Researcher: The target is protein-lysine N-methyltransferase EEF2KMT isoform X1, from the burying beetle Nicrophorus vespilloides. The chain shown may be one domain of it.

Target sequence: MCDKQLEVIKKQFFCGVPVTEIDWKDFLEHLSWEDQELFIQQTVDSSDNILHPLRVSYQKAFVKYVLDRLGTSEAVHDVVYNAFGRLVATPNTGDSFKHYRVSEQLNLILKENANFISEGTTGLCTWQAGIALAEWCVQNQEIFKGKTLHLAQKLRKS

Starting antibody, VH then VL: VH: EVQLQQSGAELVRPGASVKLSCTASGFTVTSNPMHWVKQRPEQGLEWIGRIYLRLGRIEYDPSFQGKATITADTSSNTAYLELSSLTSEDTAVYYCTRIKNRPRYLDVYWGQGTSVTVSS VL: DIQMTQSPASLSASVGETVTITCRASGNIKNFLAWYQQKQGKSPQLLVYNTNKLADGVPSRFSGSGSGTQYSLKINSLQPEDFGSYYCQHITPKGPLTFGGGTKLEVK

Computed backbone of the complex, before any changes:
Amino acid sequence: MCDKQLEVIKKQFFCGVPVTEIDWKDFLEHLSWEDQELFIQQTVDSSDNILHPLRVSYQKAFVKYVLDRLGTSEAVHDVVYNAFGRLVATPNTGDSFKHYRVSEQLNLILKENANFISEGTTGLCTWQAGIALAEWCVQNQEIFKGKTLHLAQKLRKS
Amino acid sequence: EVQLQQSGAELVRPGASVKLSCTASGFTVTSNPMHWVKQRPEQGLEWIGRIYLRLGRIEYDPSFQGKATITADTSSNTAYLELSSLTSEDTAVYYCTRIKNRPRYLDVYWGQGTSVTVSS
Amino acid sequence: DIQMTQSPASLSASVGETVTITCRASGNIKNFLAWYQQKQGKSPQLLVYNTNKLADGVPSRFSGSGSGTQYSLKINSLQPEDFGSYYCQHITPKGPLTFGGGTKLEVK
């Protein structure tokens, strides 16, 4: 398993990049069942996602994509099936989050309105807006040094 | 090229302990599960256990719990099997192997084996 | 824990014969089964994995089959180099990854 590609996929997962737009390359084609367990532990079953979950429907789509690419049950670790089953049984309600790892010391966690609907509104996409905010934070890192920022729709500056 | 090089033959007394080594080349023991297998003279293969450092996993067959201790050293790229309280039942060849189930094939590599003789 | 029962324990056959070795699992192993060949004084070598997939370089006279709890290794038209010991192993993600008791294939 390529550790460099794993970190790319993790960053894209946590900030909610659409699953088909994630830079998979050949990552899933070579993922051993031991490394499948690690992959699930570092994405949908990670403490970061448990504490500040991404939208349940996104997580379901992510694991479904992984299952479809791993093939038959002969090559799939039970942990992947268990994660999918947990997500299927989880109501798609409550708050959801996206995570932007700006640096080793700065992790932005954006809380999103559960009623936010991307109904084809031009120019608005939460993961793109989050990336733009993360780029701004990289350019202004001294303001946020050593902090985790929880942003809601009520971000106000004096 | 992938290779597993095991330590040399051991002649030990009952009640003692022995520590066998398995040094990997062509891959790292940190990111690959390492297994140990026992084969007594004229007998079959017995799975002892495995270590996978990435998951923090060390797992043993129940019949080897308390007998075997599996460790690994990332700096020397070496897995170890320690056997305690040796008896004549522990006289065997011990193999290290890398078993990794991938979506399209099974990766399996075996070391050459280490003979352990427990003699009173 | 899953136990593997392999039969026969020993088998005598002539070059050119076809032989079959069987393994029974104590629980469903979902086709996660490997077959190994071991020559005297050598390490085991993988022949078949996931029930019916041949490892690289293994002649097509070897074939595996089965499902659920019953699995077989078939060797068509035995060659002199095929004599030795054979073992099955379940390779399910959950351990222990137990072996069958083995089959010693000897020349008649």

What does the site look like?

Modeller: It is mostly helical and strongly acidic. Asp3, Glu29, Glu34, Asp35, Glu37, Glu74 and Asp78 supply negative charge, while Leu38, Leu70, His30 and Trp33 offer surfaces to pack against. Numbering runs sequentially along each chain. All structures and rankings here are computed; no assay has tested whether these antibodies bind.

Researcher: How does the starting antibody sit on it?

Modeller: In the model, VH does most of the work. In CDR-H2, Tyr52 packs on Glu34 and hydrogen-bonds to Asp35, Leu55 packs on Glu37 and Leu38, and Arg54 and Arg57 form salt bridges with acids. CDR-H3 covers His30 to Asp35. VL adds a smaller contact, with Pro93 on Trp33 and His77.

Researcher: The first trial pairs two mutations, VH Tyr52→Arg and VL Pro93→Trp. What happens?

Modeller: The pair ranks far lower than the starting design, which stays the current lead. The predicted complex is too uncertain to show what either new side chain touches. The old tyrosine's contacts with Glu34 and Asp35 and the proline's with Trp33 and His77 can't be assumed to survive, but the pair alone doesn't say which change matters more.

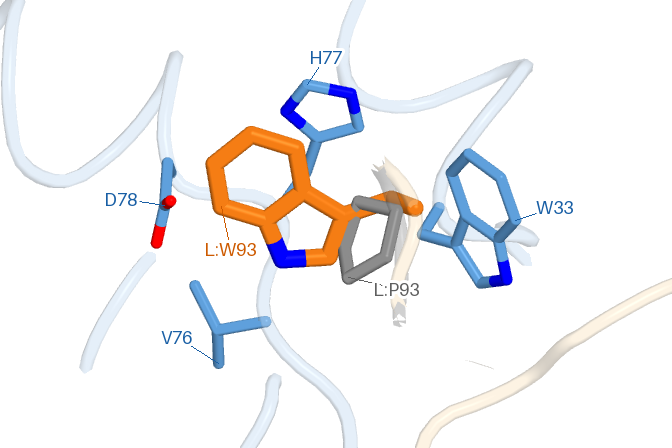
VL Pro93→Trp laid onto the earlier design's pose, with the old side chain in gray, the new one in orange and target residues Trp33, Val76, His77 and Asp78 in blue. In every panel, a dashed line is a polar contact in that particular model; the description keeps to bonds found in a majority of the models.

Researcher: What if VH Tyr52→Arg is made alone?

Modeller: It still ranks lower, though not as drastically, and the lead is unchanged. Arginine's positive charge might seem suited to Glu34 and Asp35, yet no reliable placement emerges. Presumably charge alone doesn't replace what the tyrosine offers, an aromatic ring plus a polar hydroxyl.

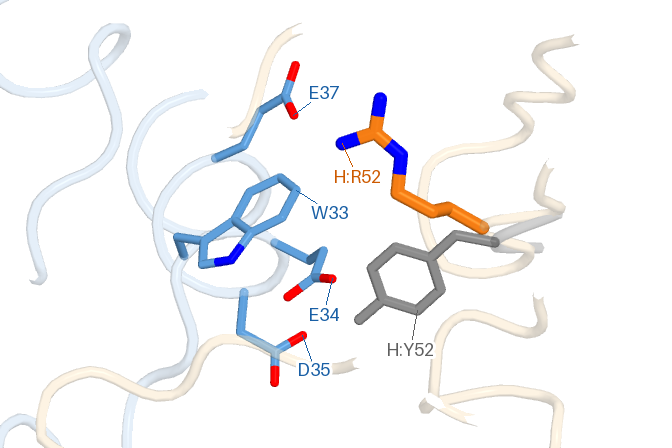
VH Tyr52→Arg laid onto the earlier design's pose, near target residues Trp33, Glu34, Asp35 and Glu37.

Researcher: Next, two CDR-H2 mutations together: VH Arg50→Asn and VH Leu55→Pro.

Modeller: The double mutant ranks lower and is set aside. Arg50 has no steady contact in the lead, whereas Leu55 packs on Glu37 and Leu38. Losing some of leucine's greasy surface may contribute, but the model gives no trustworthy contacts for either replacement, and the two effects can't be separated.

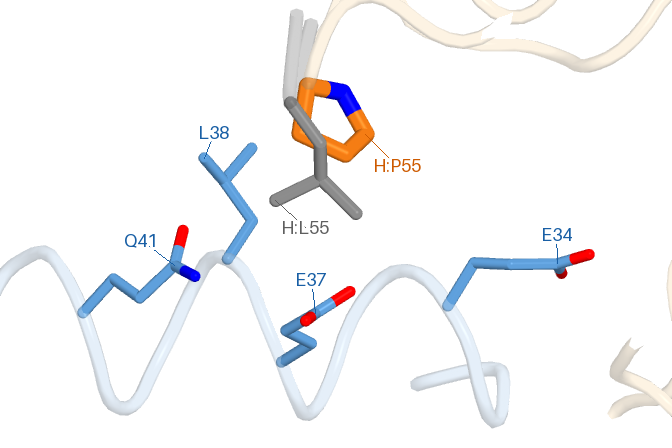
VH Leu55→Pro beside target residues Glu34, Glu37, Leu38 and Gln41.

Researcher: Moving to CDR-H1, what does VH Ser31→Asn do?

Modeller: It ranks higher and becomes the current lead. Ser31 makes no steady contact with the target; Asn31 comes within light touching distance of Met1, Asp3 and Asp35. A longer polar side chain probably suits this polar edge better, though contacts this slight explain the gain only in part.

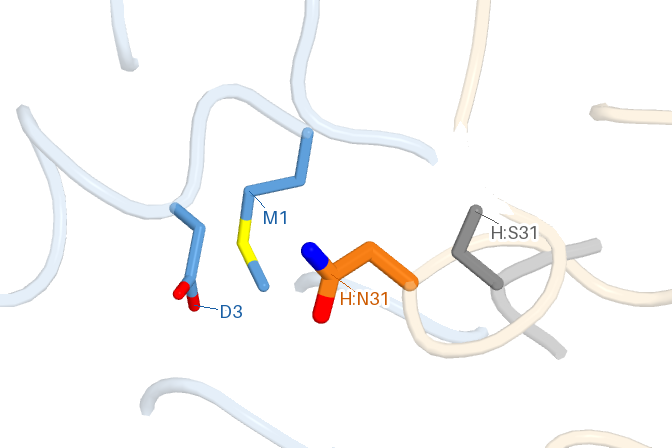
VH Ser31→Asn near target residues Met1 and Asp3.

Researcher: With Asn31 in place, how does VH Tyr52→Phe fare?

Modeller: It ranks far lower, so the lead keeps Tyr52. Phenylalanine retains the ring but has no hydroxyl, so its side chain cannot make the tyrosine's hydrogen bond to Asp35. That loss is a likely reason, although the predicted complex is too unsure to show what Phe52 does instead.

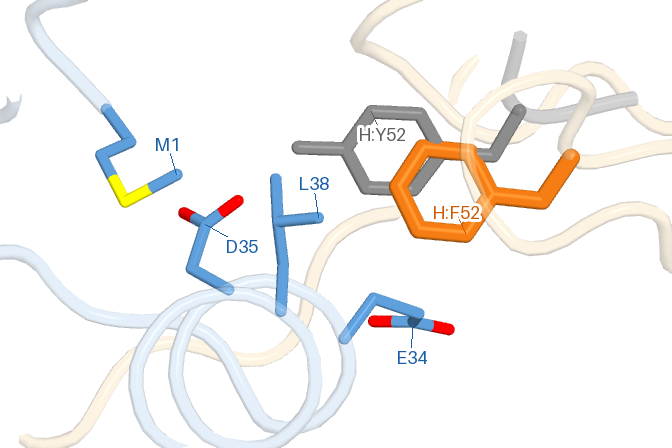
VH Tyr52→Phe with target residues Met1, Glu34, Asp35 and Leu38.

Researcher: And in the light chain, VL Thr92→His, in CDR-L3?

Modeller: This mutation is expected to help, and it is carried forward as the new lead. The histidine itself has no steady contact; Thr92 only grazed Trp33. The changes appear around it: VL Lys94 now packs on Trp33 and forms a salt bridge with Asp78, and VH Tyr105 packs on His30. VH Asn101 and VL Phe32 lose their packing on Trp33. The new salt bridge may account for some of the benefit, but His92's own contacts don't explain it.

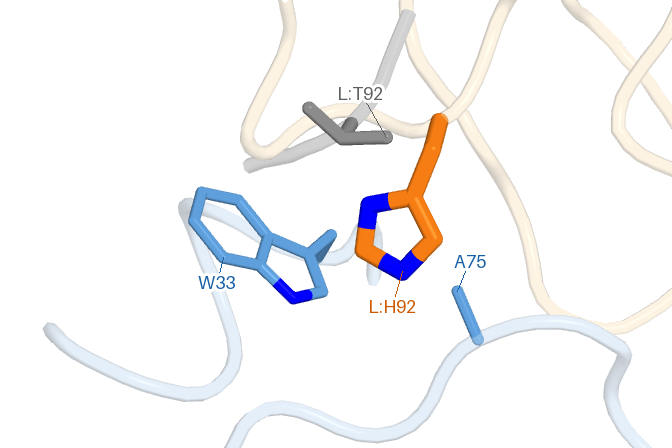
VL Thr92→His near target residues Trp33 and Ala75.

Researcher: Back at position 52, what about VH Tyr52→Glu?

Modeller: It ranks far lower and is not kept. Tyr52 sits against Glu34 and Asp35, so a third negative charge there would probably be repelled. No dependable set of contacts is predicted for Glu52.

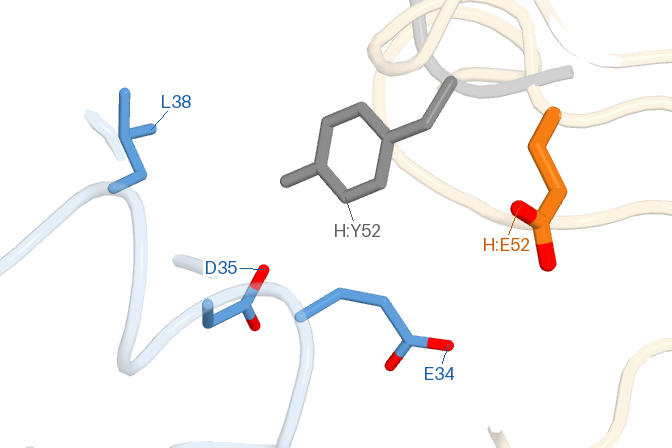
VH Tyr52→Glu facing target residues Glu34, Asp35 and Leu38.

Researcher: Then a larger aromatic, VH Tyr52→Trp?

Modeller: The modelled interaction gets much weaker, and Tyr52 stays. Trp52 still packs on Glu34, but the hydrogen bond to Asp35 is gone, which may be the main cost. Nearby, VH Arg50 loses a salt bridge with Glu34 and Leu55 loses its packing there. A new backbone hydrogen bond from Asn101 to Glu34 and packing of Arg102 on Ser32 don't make up the difference.

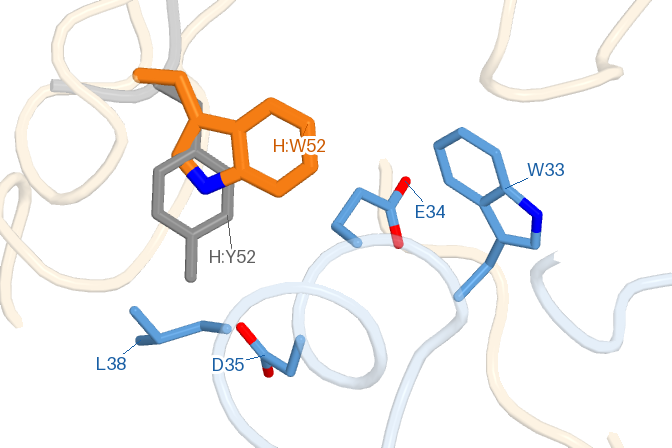
VH Tyr52→Trp near target residues Trp33, Glu34, Asp35 and Leu38.

Researcher: Two milder mutations together: VH Pro33→Thr in CDR-H1 and VH Arg57→Lys in CDR-H2?

Modeller: The ranking is essentially level, so the current lead is retained. Thr33 swaps proline's packing on Glu34 for a hydrogen bond to it, and Lys57 keeps arginine's salt bridge with Glu37. Conserving the positive charge at 57 probably helps hold the balance, but opposing effects within the pair could also cancel.

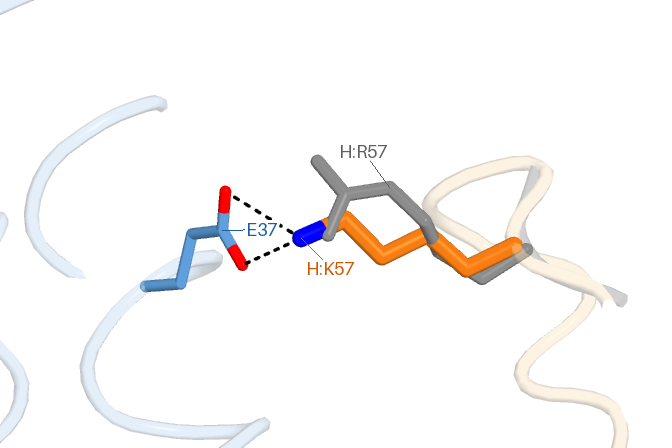
VH Arg57→Lys beside target residue Glu37.

Researcher: Now CDR-H3, with VH Asn101→Trp and VH Pro103→Ser together.

Modeller: That combination ranks far lower, leaving the lead as it was. Asn101 shares a backbone-to-backbone hydrogen bond with Trp33, while Pro103 packs on Glu29, His30, Leu31 and Leu70. Serine is smaller and more polar, so it may fill that surface poorly. The new contacts can't be read with confidence, and the damage can't be assigned to one mutation.

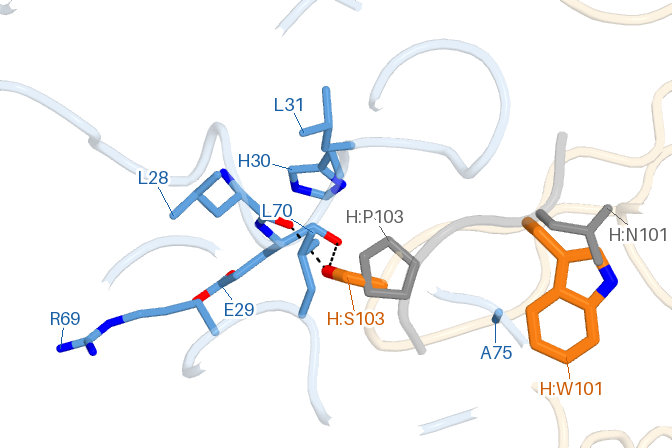
VH Asn101→Trp and VH Pro103→Ser around target residues Leu28, Glu29, His30, Leu31, Arg69, Leu70 and Ala75.

Researcher: Since the site is acidic, what does VH Leu55→Lys do?

Modeller: It ranks lower, and leucine stays. Lys55 does gain a salt bridge with Glu37, but VH Arg57 loses its own with that same residue, and Leu55's packing on Glu34, Glu37 and Leu38 disappears. Salt bridges from VH Arg50 to Glu34 and VL Lys94 to Asp78 also go. The added charge seems to displace existing interactions more than it adds to them, despite new packing by VL His92 on Trp33 and VL Pro93 on Glu34.

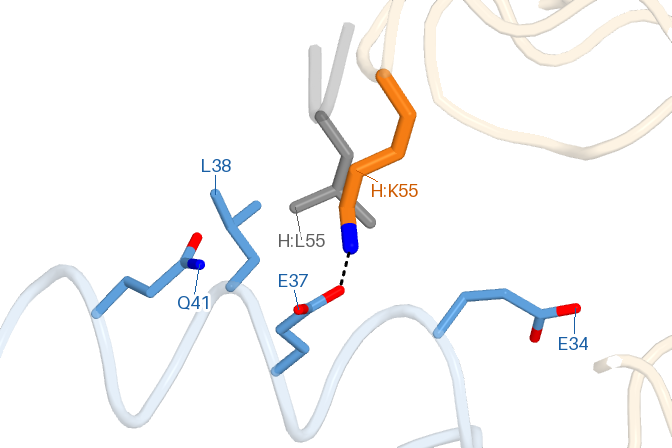
VH Leu55→Lys with target residues Glu34, Glu37, Leu38 and Gln41.

Researcher: Another pair: VH Asn101→Phe in CDR-H3 and VL Ile91→Thr in CDR-L3.

Modeller: Together they rank higher, and both enter the current lead. Phe101 preserves the backbone-to-backbone hydrogen bond with Trp33; position 91 has no steady target contact before or after. VH Arg50's salt bridge with Glu34 and Leu55's packing on Glu34 are lost, so the listed contacts don't explain the improvement. Nor can it be credited to either mutation alone.

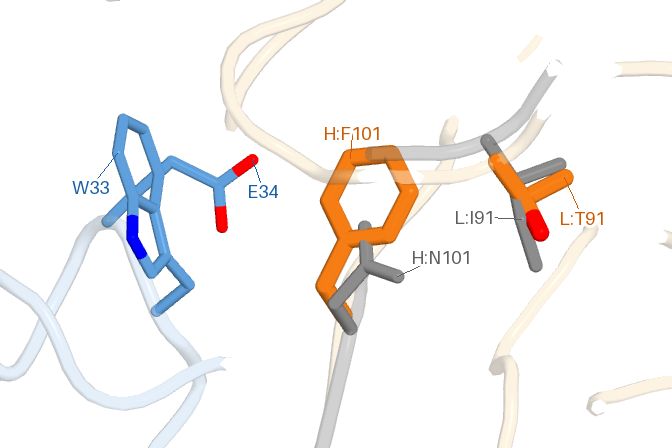
VH Asn101→Phe and VL Ile91→Thr, with target residues Trp33 and Glu34.

Researcher: From that lead, what follows from VH Tyr105→Ser with VL Pro93→Asn?

Modeller: The pair is expected to hurt badly and is dropped. Tyr105 both packs on and hydrogen-bonds to His30, while Ser105 has no steady contact. Asn93 keeps proline's packing on Trp33 but not on Ala75. VH Arg102 and Pro103 also lose packing on His30, and VL Phe32 loses Ala75. Phe101 packing on Trp33 and VL Asn31 bonding to Glu74 are gains that fall short. Losing the large aromatic at 105 is a plausible contributor, but the mutations aren't separated.

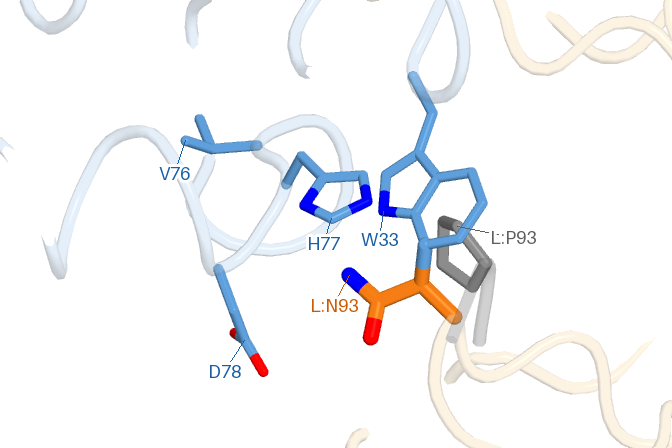
VL Pro93→Asn, with the old binder laid onto the new pose, near target residues Trp33, Val76, His77 and Asp78.

Researcher: What about VH Leu55→His?

Modeller: It ranks lower, so Leu55 remains. His55 packs on Glu34 and its side chain hydrogen-bonds to that residue's backbone, but leucine's packing on Glu37 and Leu38 is lost. The more polar ring is probably a poorer partner for Leu38.

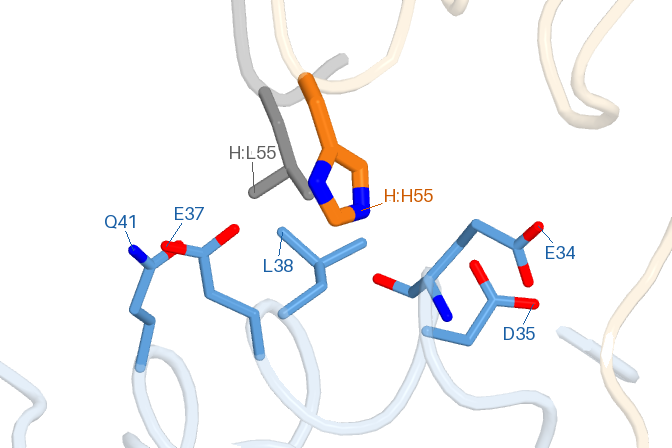
VH Leu55→His near target residues Glu34, Asp35, Glu37, Leu38 and Gln41.

Researcher: And VH Leu55→Asn together with VH Arg102→Gly?

Modeller: This ranks far lower, and the lead holds. Asn55 makes no steady contact. Gly102 has no side chain to repeat arginine's hydrogen bond to the backbone of His30, and just brushes Ser32. Elsewhere, VH Asn31 loses a hydrogen bond to Asp3, Lys100 its salt bridge with Asp35, and Pro103 its packing on His30. Arg104 gains a hydrogen bond to the backbone of Arg69. Both sites lose contacts, so the blame may be shared.

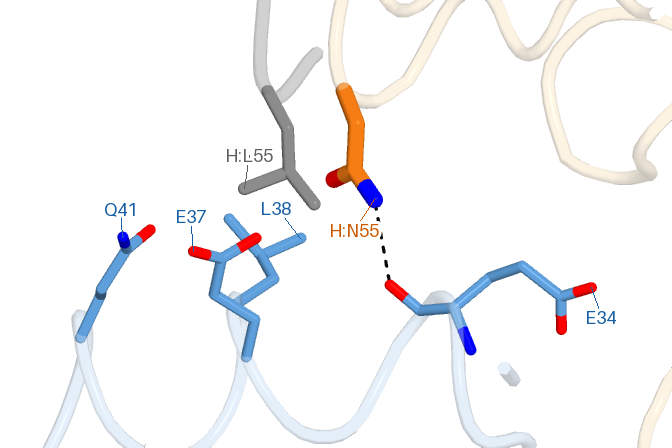
VH Leu55→Asn beside target residues Glu34, Glu37, Leu38 and Gln41.

Researcher: Does VH Tyr52→Trp behave differently in this lead, with Phe101 and Thr91 present?

Modeller: It again ranks lower, though by a smaller margin than before, and Tyr52 is kept. Trp52 packs on both Glu34 and Asp35, yet the hydrogen bond to Asp35 is missing. More aromatic surface apparently doesn't compensate for that polar contact.

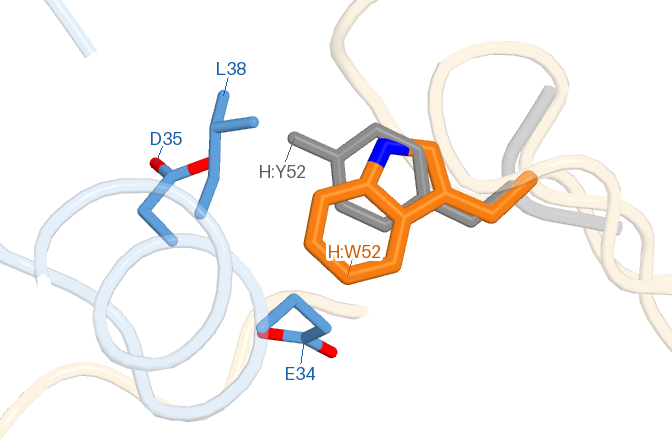
VH Tyr52→Trp with target residues Glu34, Asp35 and Leu38.

Researcher: So which design stands at the end?

Modeller: The best is the lead carrying VH Ser31→Asn and Asn101→Phe with VL Ile91→Thr and Thr92→His. It is predicted to rank far above the starting design, with a confident modelled interface.

Final design, VH then VL: VH: EVQLQQSGAELVRPGASVKLSCTASGFTVTNNPMHWVKQRPEQGLEWIGRIYLRLGRIEYDPSFQGKATITADTSSNTAYLELSSLTSEDTAVYYCTRIKFRPRYLDVYWGQGTSVTVSS VL: DIQMTQSPASLSASVGETVTITCRASGNIKNFLAWYQQKQGKSPQLLVYNTNKLADGVPSRFSGSGSGTQYSLKINSLQPEDFGSYYCQHTHPKGPLTFGGGTKLEVK

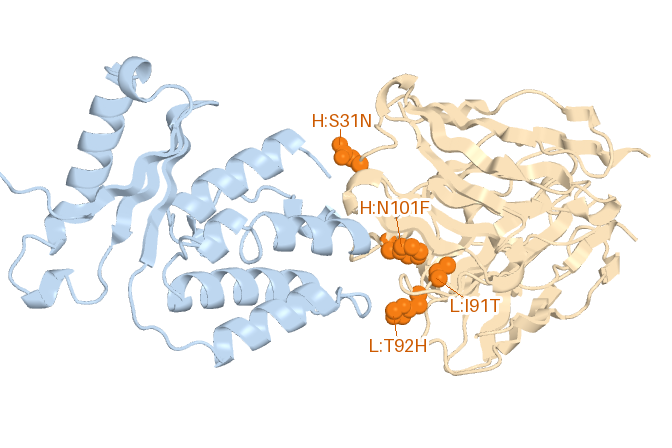
The whole final complex, with the target in pale blue, the binder in pale orange and the side chains that differ from the start as orange spheres.

Researcher: What does this target want from a binder?

Modeller: The predictions favor tyrosine at VH 52, where an aromatic ring meets Glu34 and a hydroxyl can reach Asp35. Arg, Phe, Glu and Trp all rank lower there. At VH 55 they favor a greasy leucine against Glu37 and Leu38: Lys and His rank lower alone, as do Pro and Asn in pairs.

Around these, positive side chains suit the acids: VH Arg54 for Asp3, Arg57 for Glu37, Lys100 for Asp35 and VL Lys94 for Asp78. Lysine at 57 looks tolerable, though it was tried only alongside Pro33→Thr. Asparagine at VH 31 is favored, and in the final model it hydrogen-bonds to Asp3.

Around His30, the final model uses VH Arg102, Pro103 and Tyr105. Keeping a long polar side chain, a compact nonpolar one and an aromatic there seems prudent, but each was changed only within a pair. Near Trp33, Phe101 and VL Pro93 fit the best design, with the same caution. VL His92 is favored without a clear contact to explain it.

What to avoid is negative charge facing Glu34 and Asp35, and extra positive charge that costs leucine's packing or competes with a salt bridge already in place.